# Design review: a minibinder for D-3-phosphoglycerate dehydrogenase

A tyrosine, offering a broad ring for a binder to rest against, sat among the strands of this site on D-3-phosphoglycerate dehydrogenase from unclassified Verrucomicrobiota. All structures and binding effects described here were computed, not measured.

The target, possibly a single domain of the enzyme: MLINGRDVDVAAEGKLLVLENVDQPGMVGTIGTILGKDKVNIADMSLSRLSAGSTAYMVVRVDSEPSETARKEIKGHAAIKMAKFVQL

The starting binder, a helical design of 92 residues: SSKAARAVIALISLIEEIIDSADKNKNPEYTPTIILTLFAAALTKYKKVKKEDKESAKELKSMLKSLINKIESKGKDYSDVLSKFREILKAQ

The two are predicted to dock like this:
Amino acid sequence: MLINGRDVDVAAEGKLLVLENVDQPGMVGTIGTILGKDKVNIADMSLSRLSAGSTAYMVVRVDSEPSETARKEIKGHAAIKMAKFVQL
Amino acid sequence: SSKAARAVIALISLIEEIIDSADKNKNPEYTPTIILTLFAAALTKYKKVKKEDKESAKELKSMLKSLINKIESKGKDYSDVLSKFREILKAQ
């Protein structure tokens, strides 16, 4: 399916962590470190941004549900505006 | 009650929360891509529900139409893509 002249490839399976964050250096590493401490594997990651230094969205497919502690740590990070876990 | 039906409901709820967050933060210009991506995912799952459970699909179709209207009420920048979503949903 084309949206705005772009083909949209959507992963509609599994466990997703959806993040709204300030687009700044090290965000992927930060999320990876928090999930790694929780022993959560990242199966896939998709980023959507308008411009550098603005707000971005990150869709992280994970092999297991992040703990409440990991989700609170992510949500409590100054650069994170929203963090939601969904099981599809 | 299929897994696909639950996925559509979950994606609708997530899109609604993203819209509400964008309203709260007054950042409508950067939300279209993620909303459209998640809506496309919901349409993919809806197509599976329609094959498996036509009665559930009727309810989900109504919910997806309502969600399109909600997205449209937030701004006119998405009207072309929303028209495409309505067209796809009507064909189902």
């Amino acid at each position: 399916m084309l949206i705005n002249g772009r083909d949209v490839d959507v992963a509609a399976e599994g466990k997703l962590l959806v993040l709204e964050n300030v687009d700044q250096p090290g965000m992927v590493g930060t999320i990876g470190t928090i999930l790694g401490k929780d022993k959560v594997n990242i199966a896939d990651m998709s980023l959507s941004r308008l411009s550098a230094g603005s707000t971005a969205y990150m869709v992280v497919r994970v092999d297991s549900e992040p703990s409440e502690t990991a989700r609170k740590e992510i949500k409590g990070h100054a650069a994170i505006k929203m963090a939601k876990f969904v099981q599809l | 009650s299929s897994k696909a039906a639950r996925a559509v409901i979950a994606l609708i709820s997530l899109i609604e929360e993203i819209i509400d967050s964008a309203d709260k933060n007054k950042n409508p210009e950067y939300t279209p891509t993620i909303i459209l991506t998640l809506f496309a995912a919901a349409l993919t799952k809806y197509k599976k529900v329609k094959k498996e459970d036509k009665e559930s699909a009727k309810e989900l179709k109504s919910m997806l139409k309502s969600l399109i209207n909600k997205i449209e009420s937030k701004g006119k920048d998405y009207s072309d893509v929303l028209s495409k979503f309505r067209e796809i949903l009507k064909a189902q």

That tyrosine, target Y57, met binder I18, T31 and I34. Binder helix 1 also lay against target V18, M82, K84, V86 and L88, while helix 2 reached the loop residues from target M1 to E13, and helix 4 touched target I3. Each variant was made from the running best, and its changes were carried forward only if it ranked higher.

## K45Q

With K45Q in place, the binder was predicted to roughly match the running best. On helix 2, the lysine had formed a salt bridge with target E13 and a hydrogen bond to the backbone of target A12. Glutamine gave up the charge pair but kept the hydrogen bond and leaned on A12, suggesting that the salt bridge was dispensable.

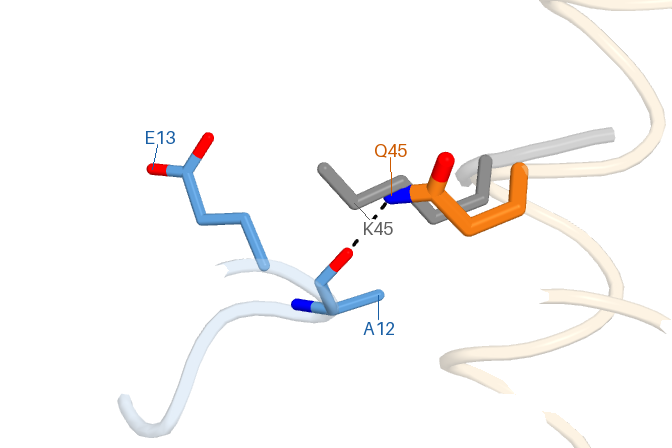
Binder K45Q beside target A12 and E13, with the old side chain gray, the new one orange and target residues blue. Dashes in these pictures mark polar contacts in a single prediction; a bond that most other predictions lack is treated as absent in the text.

## A10F and L36S

Modelling estimated that A10F with L36S diminished binding. Binder A10 on helix 1 had grazed target L88, and L36 on helix 2 had rested against target I3. The variant could not be placed reliably. Crowding by phenylalanine or the loss of leucine's nonpolar contact could each have been responsible.

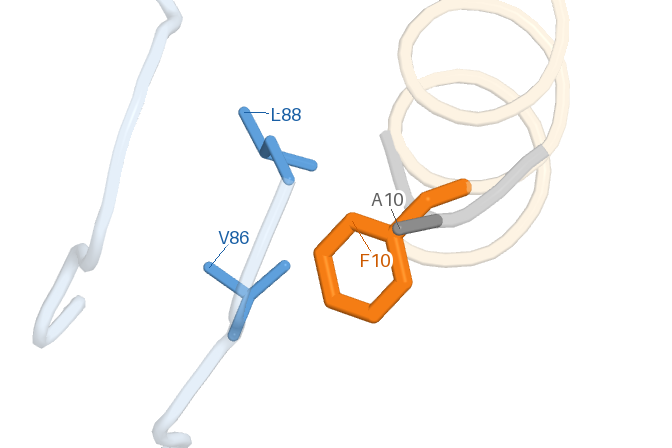
Binder A10F with target V86 and L88.

## K84L

The K84L variant was expected to be less able to bind the target. Binder K84, on helix 4, had made no lasting target contact, yet leucine there left the docking uncertain. The contacts did not explain this result.

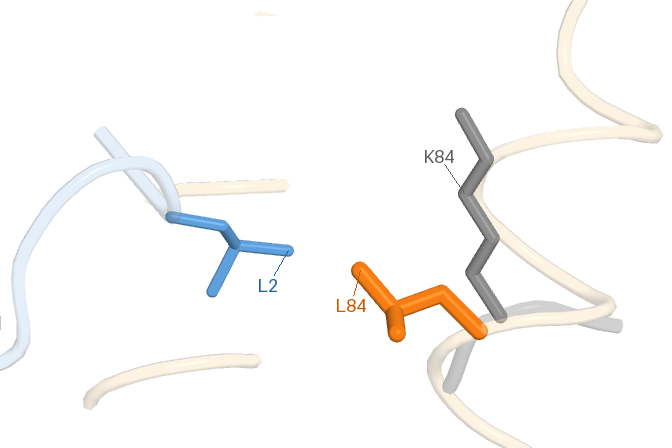
Binder K84L with target L2.

## L11F and I34E

In the variant with L11F and I34E, predicted recognition of the target was poorer. Binder L11 on helix 1 had touched target L88, and I34 on helix 2 had lain against target Y57. No dependable complex emerged. Burying a carboxylate beside the tyrosine would plausibly be costly, but the larger ring at binder position 11 may also have contributed.

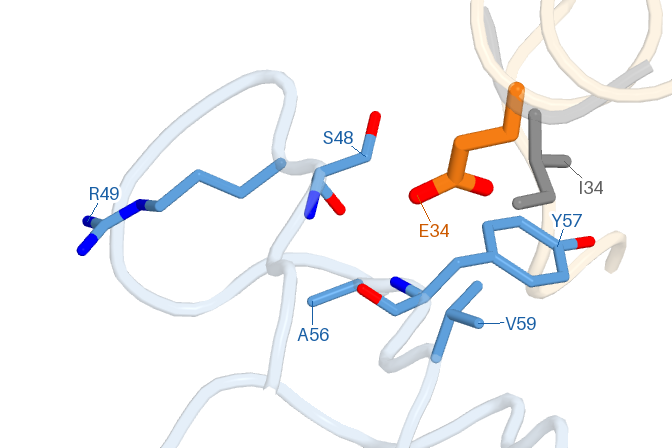
Binder I34E, laid onto the earlier design's pose, with target S48, R49, A56, Y57 and V59.

## K3Q and Y30F

With K3Q and Y30F in place, the modelled binder performed about as well as the running best. Position 3 on helix 1 went from no stable contact to brushing target L88. Loop residue Y30 had skimmed target E20 and L50, and without its hydroxyl it skimmed only L50. Both positions appeared peripheral.

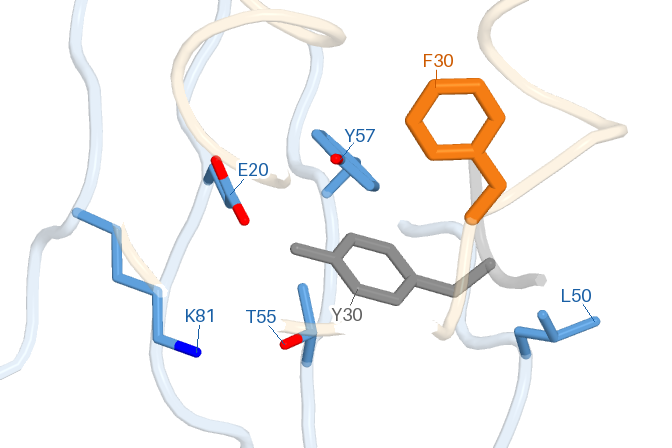
Binder Y30F with target E20, L50, T55, Y57 and K81.

## L43A and V81I

The calculations estimated that L43A with V81I left binding essentially unchanged. Alanine on helix 2 lost the leucine's faint contact with target M1, and isoleucine on helix 4 did not keep the valine's packing against target I3. These contacts near the start of the target chain probably contributed little.

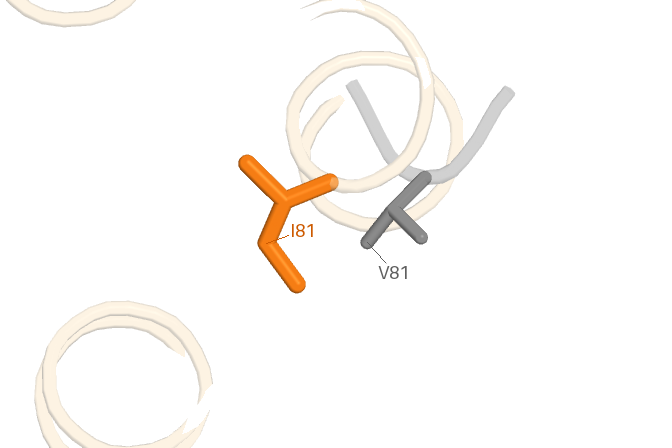
Binder V81I, with the old binder laid onto the new pose and no target residue near enough to draw.

## E17Y

E17Y was predicted to leave the binder better able to bind the target, and it was carried forward. The helix 1 glutamate had formed a salt bridge with target K84. Tyrosine instead hydrogen-bonded to target E20 and lay against target M82, a pairing that seemed to suit a nonpolar ring tipped with a hydroxyl.

The binder also shifted, bringing its T31 and I34 against target S48, while its A40 replaced T37 against target V8. Some of the gain may have come from this repositioning.

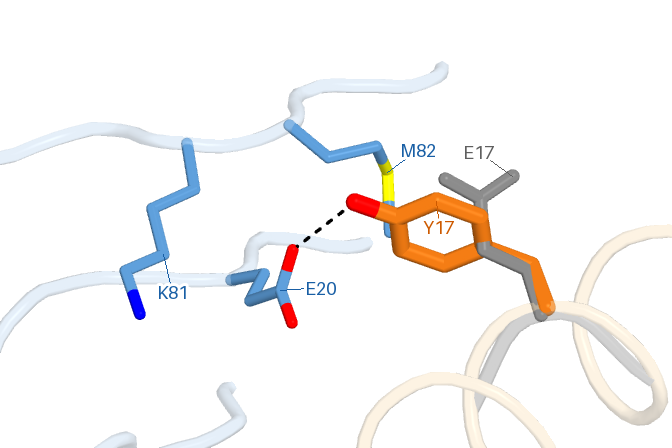
Binder E17Y with target E20, K81 and M82, the old binder laid onto the new pose.

## K74L

In the K74L variant, computed recognition of the target stayed about the same. Neither side chain at this helix 3 position engaged the target consistently. Elsewhere, binder S21 lost its hydrogen bond to target E20 and binder T31 left target S48, at no evident cost.

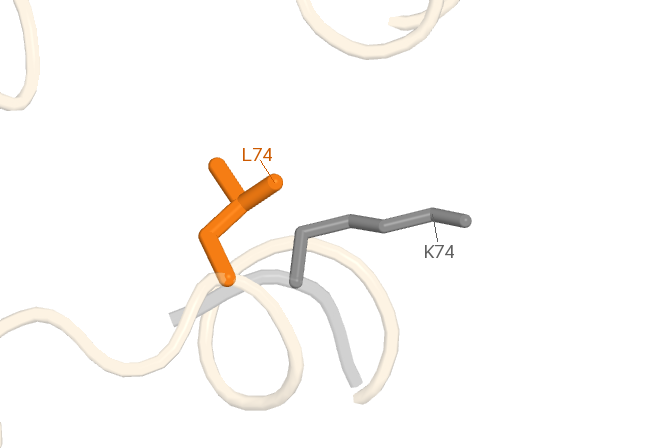
Binder K74L, with no target residue near enough to draw.

## S21E and K45Q

With S21E and K45Q in place, the binder was predicted to outperform the running best, and both changes were kept. On helix 1, S21 had hydrogen-bonded to target E20, whereas glutamate put a like charge beside it, normally a liability. At binder position 45, glutamine exchanged the salt bridge to target E13 for a hydrogen bond to the target A12 backbone and remained against target L88.

The pose moved, separating binder L11, T31 and A40 from target L88, S48 and V8, respectively. The contacts did not readily explain the gain. K45Q alone had been neutral, but in an earlier design, so neither change could be given the credit.

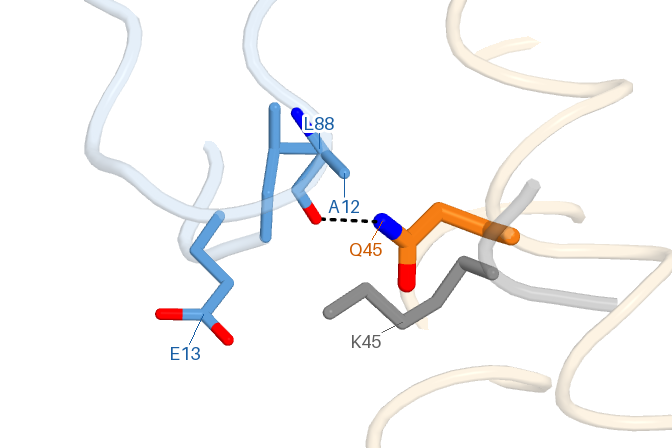
Binder K45Q with target A12, E13 and L88.

## L14I

Modelling estimated that L14I boosted binding, making this variant the running best. Isoleucine on helix 1 kept the leucine's contacts with target V18 and K84 but not M82. Binder A7 and A10 settled against target L88 and V86, respectively, and binder I34 gained a backbone hydrogen bond to target S48, while binder A22 left target L50. Branching closer to the backbone may have let the helix seat better on the strands.

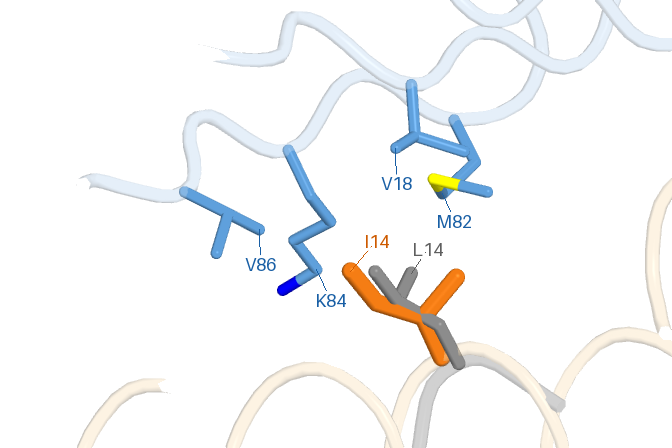
Binder L14I with target V18, M82, K84 and V86.

## L38Q and L43F

The variant with L38Q and L43F was expected to be far less able to bind the target. On helix 2, L38 had covered target V18 and V59, while L43 had no persistent partner. The variant gave no trustworthy bound arrangement. A polar amide against those valines was the likelier cause, although the phenylalanine's effect was not tested separately.

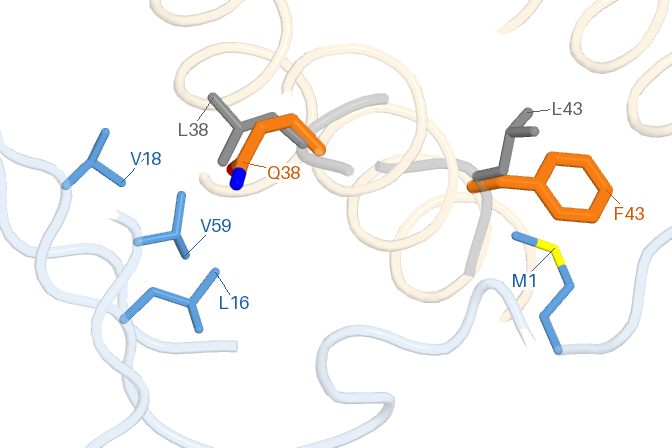
Binder L38Q and L43F, laid onto the earlier design's pose, with target M1, L16, V18 and V59.

## I18Y

In the I18Y variant, predicted recognition of the target was far poorer. Binder I18 on helix 1 had pressed against target Y57, and with tyrosine the binder could not be docked with confidence. The space there probably could not accommodate a long ring or satisfy its hydroxyl, although the same side chain had helped at neighbouring position 17.

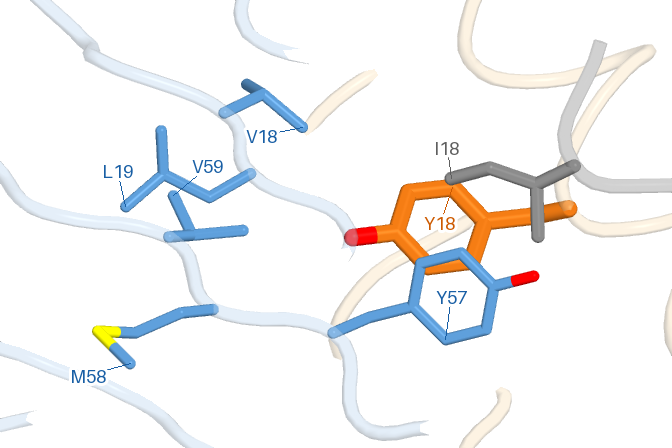
Binder I18Y with target V18, L19, Y57, M58 and V59.

## L11F and Q45T

With L11F and Q45T in place, the binder was predicted to fall far short of the running best. Binder L11 had touched target V86, and phenylalanine reached target L16 and L88 as well. The shorter threonine at position 45 stayed against target L88 but lost the hydrogen bond to the target A12 backbone.

Binder L38 also parted from target V59, and binder K48 lost a salt bridge with target E13. The ring may have wedged the surfaces apart, or the lost hydrogen bond may have mattered. Wider contact at one position did not ensure a better design.

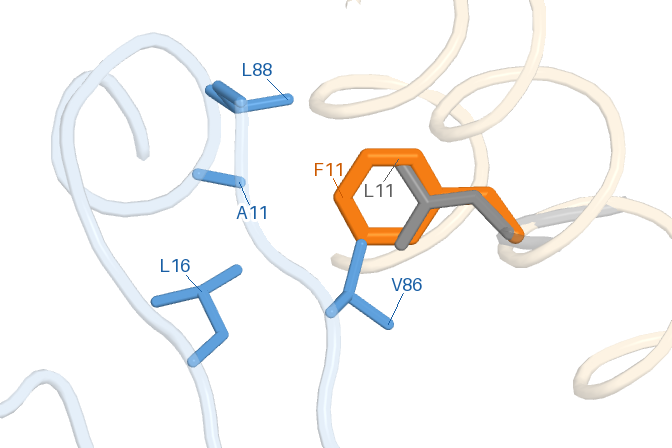
Binder L11F with target A11, L16, V86 and L88.

## L11A

The calculations estimated that L11A greatly diminished binding. Cutting back the leucine that had met target V86 left no reliable placement. This single change showed that the position mattered, presumably because leucine filled nonpolar space at the interface or supported the binder's own fold.

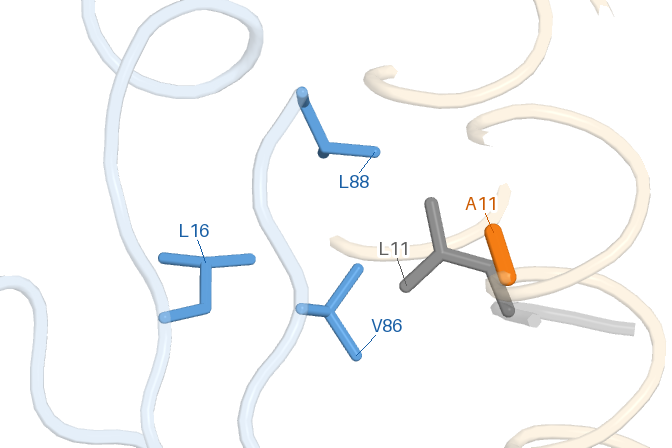
Binder L11A with target L16, V86 and L88.

## A10Q and T37I

A10Q with T37I was predicted to leave the binder better able to bind the target, and both were carried forward. Glutamine preserved the alanine's contact with target V86 and added a hydrogen bond to the backbone of target F85. On helix 2, T37 had rested on target V10, whereas isoleucine only brushed target V8, V10 and S46.

Binder N25 gained contact with target L50, while binder A7 eased away from target L88 and binder I34 lost its backbone bond to target S48. An amide pairing with a strand's backbone was a plausible source of the gain, but neither change was tried alone.

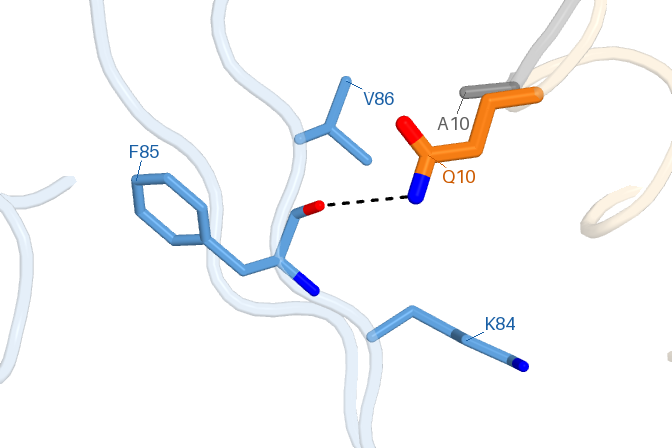
Binder A10Q with target K84, F85 and V86.

## A7I and A41F

In the variant with A7I and A41F, computed recognition of the target was poorer. Isoleucine on helix 1 firmed up a glancing contact with target L88. On helix 2, A41 had also touched L88, and phenylalanine extended to target L16 and R61. However, binder N25 lost target L50 and binder I34 lost target M58, suggesting that added bulk at one end of the interface loosened the other.

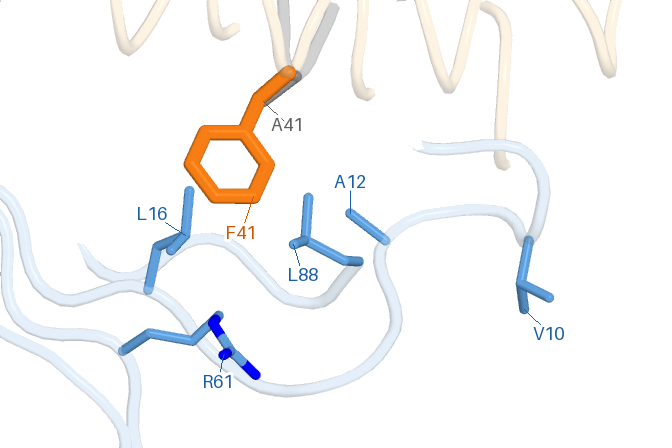
Binder A41F with target V10, A12, L16, R61 and L88.

## T44S

With T44S in place, the binder was predicted to be about level with the running best, so threonine stayed. Both side chains on helix 2 lay against target A12, and threonine's extra methyl group appeared unnecessary.

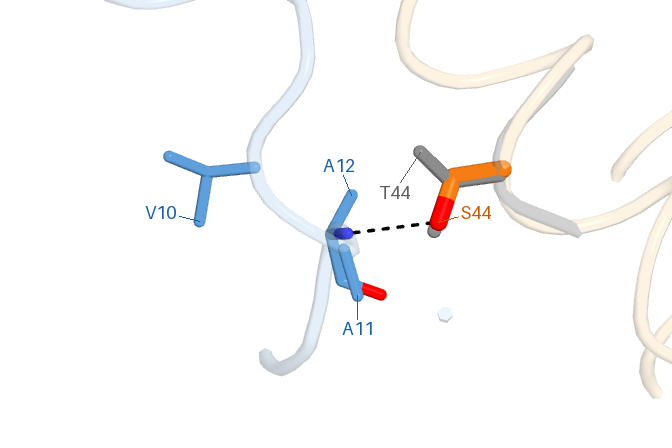
Binder T44S with target V10, A11 and A12.

## The design with A10Q, L14I, E17Y, S21E, T37I and K45Q

The best design overall carried these six changes. Its predicted binding ranked far above that of the start, and its interface was modelled with confidence.

Its sequence: SSKAARAVIQLISIIEYIIDEADKNKNPEYTPTIILILFAAALTQYKKVKKEDKESAKELKSMLKSLINKIESKGKDYSDVLSKFREILKAQ

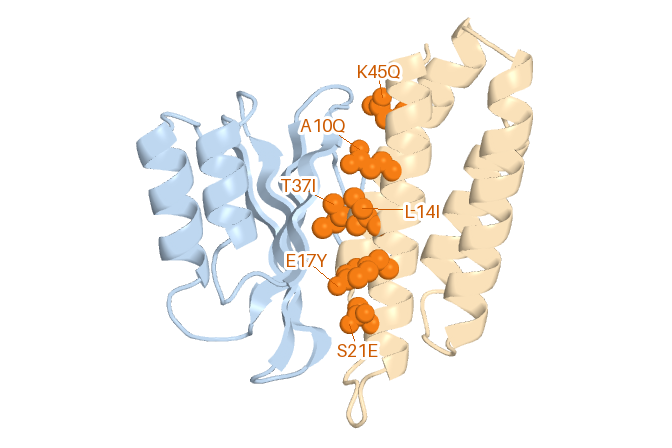
The final complex, with the target pale blue, the binder pale orange and side chains that differ from the start as orange spheres.

## What this target wants from a binder

The predictions favored medium-sized aliphatic side chains on helices 1 and 2, facing the target's strands. Binder L11 met target V86, I14 met target V18 and K84, I18 and I34 met target Y57, and L38 covered target V18 and V59. Single changes supported isoleucine over leucine at 14, leucine over alanine at 11 and isoleucine over tyrosine at 18. The evidence for 34 and 38 came only from paired changes.

Around that core, the predictions favored side chains able to form hydrogen bonds, most clearly binder Y17 toward target E20. Binder Q10, reaching the target F85 backbone, was favored together with I37, as was Q45 together with E21. The starting salt bridges to target K84 and E13 were both replaceable.

The predictions argued against alanine at binder position 11, tyrosine at 18 and, for no clear reason, leucine at binder position 84. Paired changes also cautioned against polar replacements at binder positions 34, 36 and 38, threonine at 45, and added nonpolar bulk at 7, 10, 11, 41 or 43, even where it made new contacts.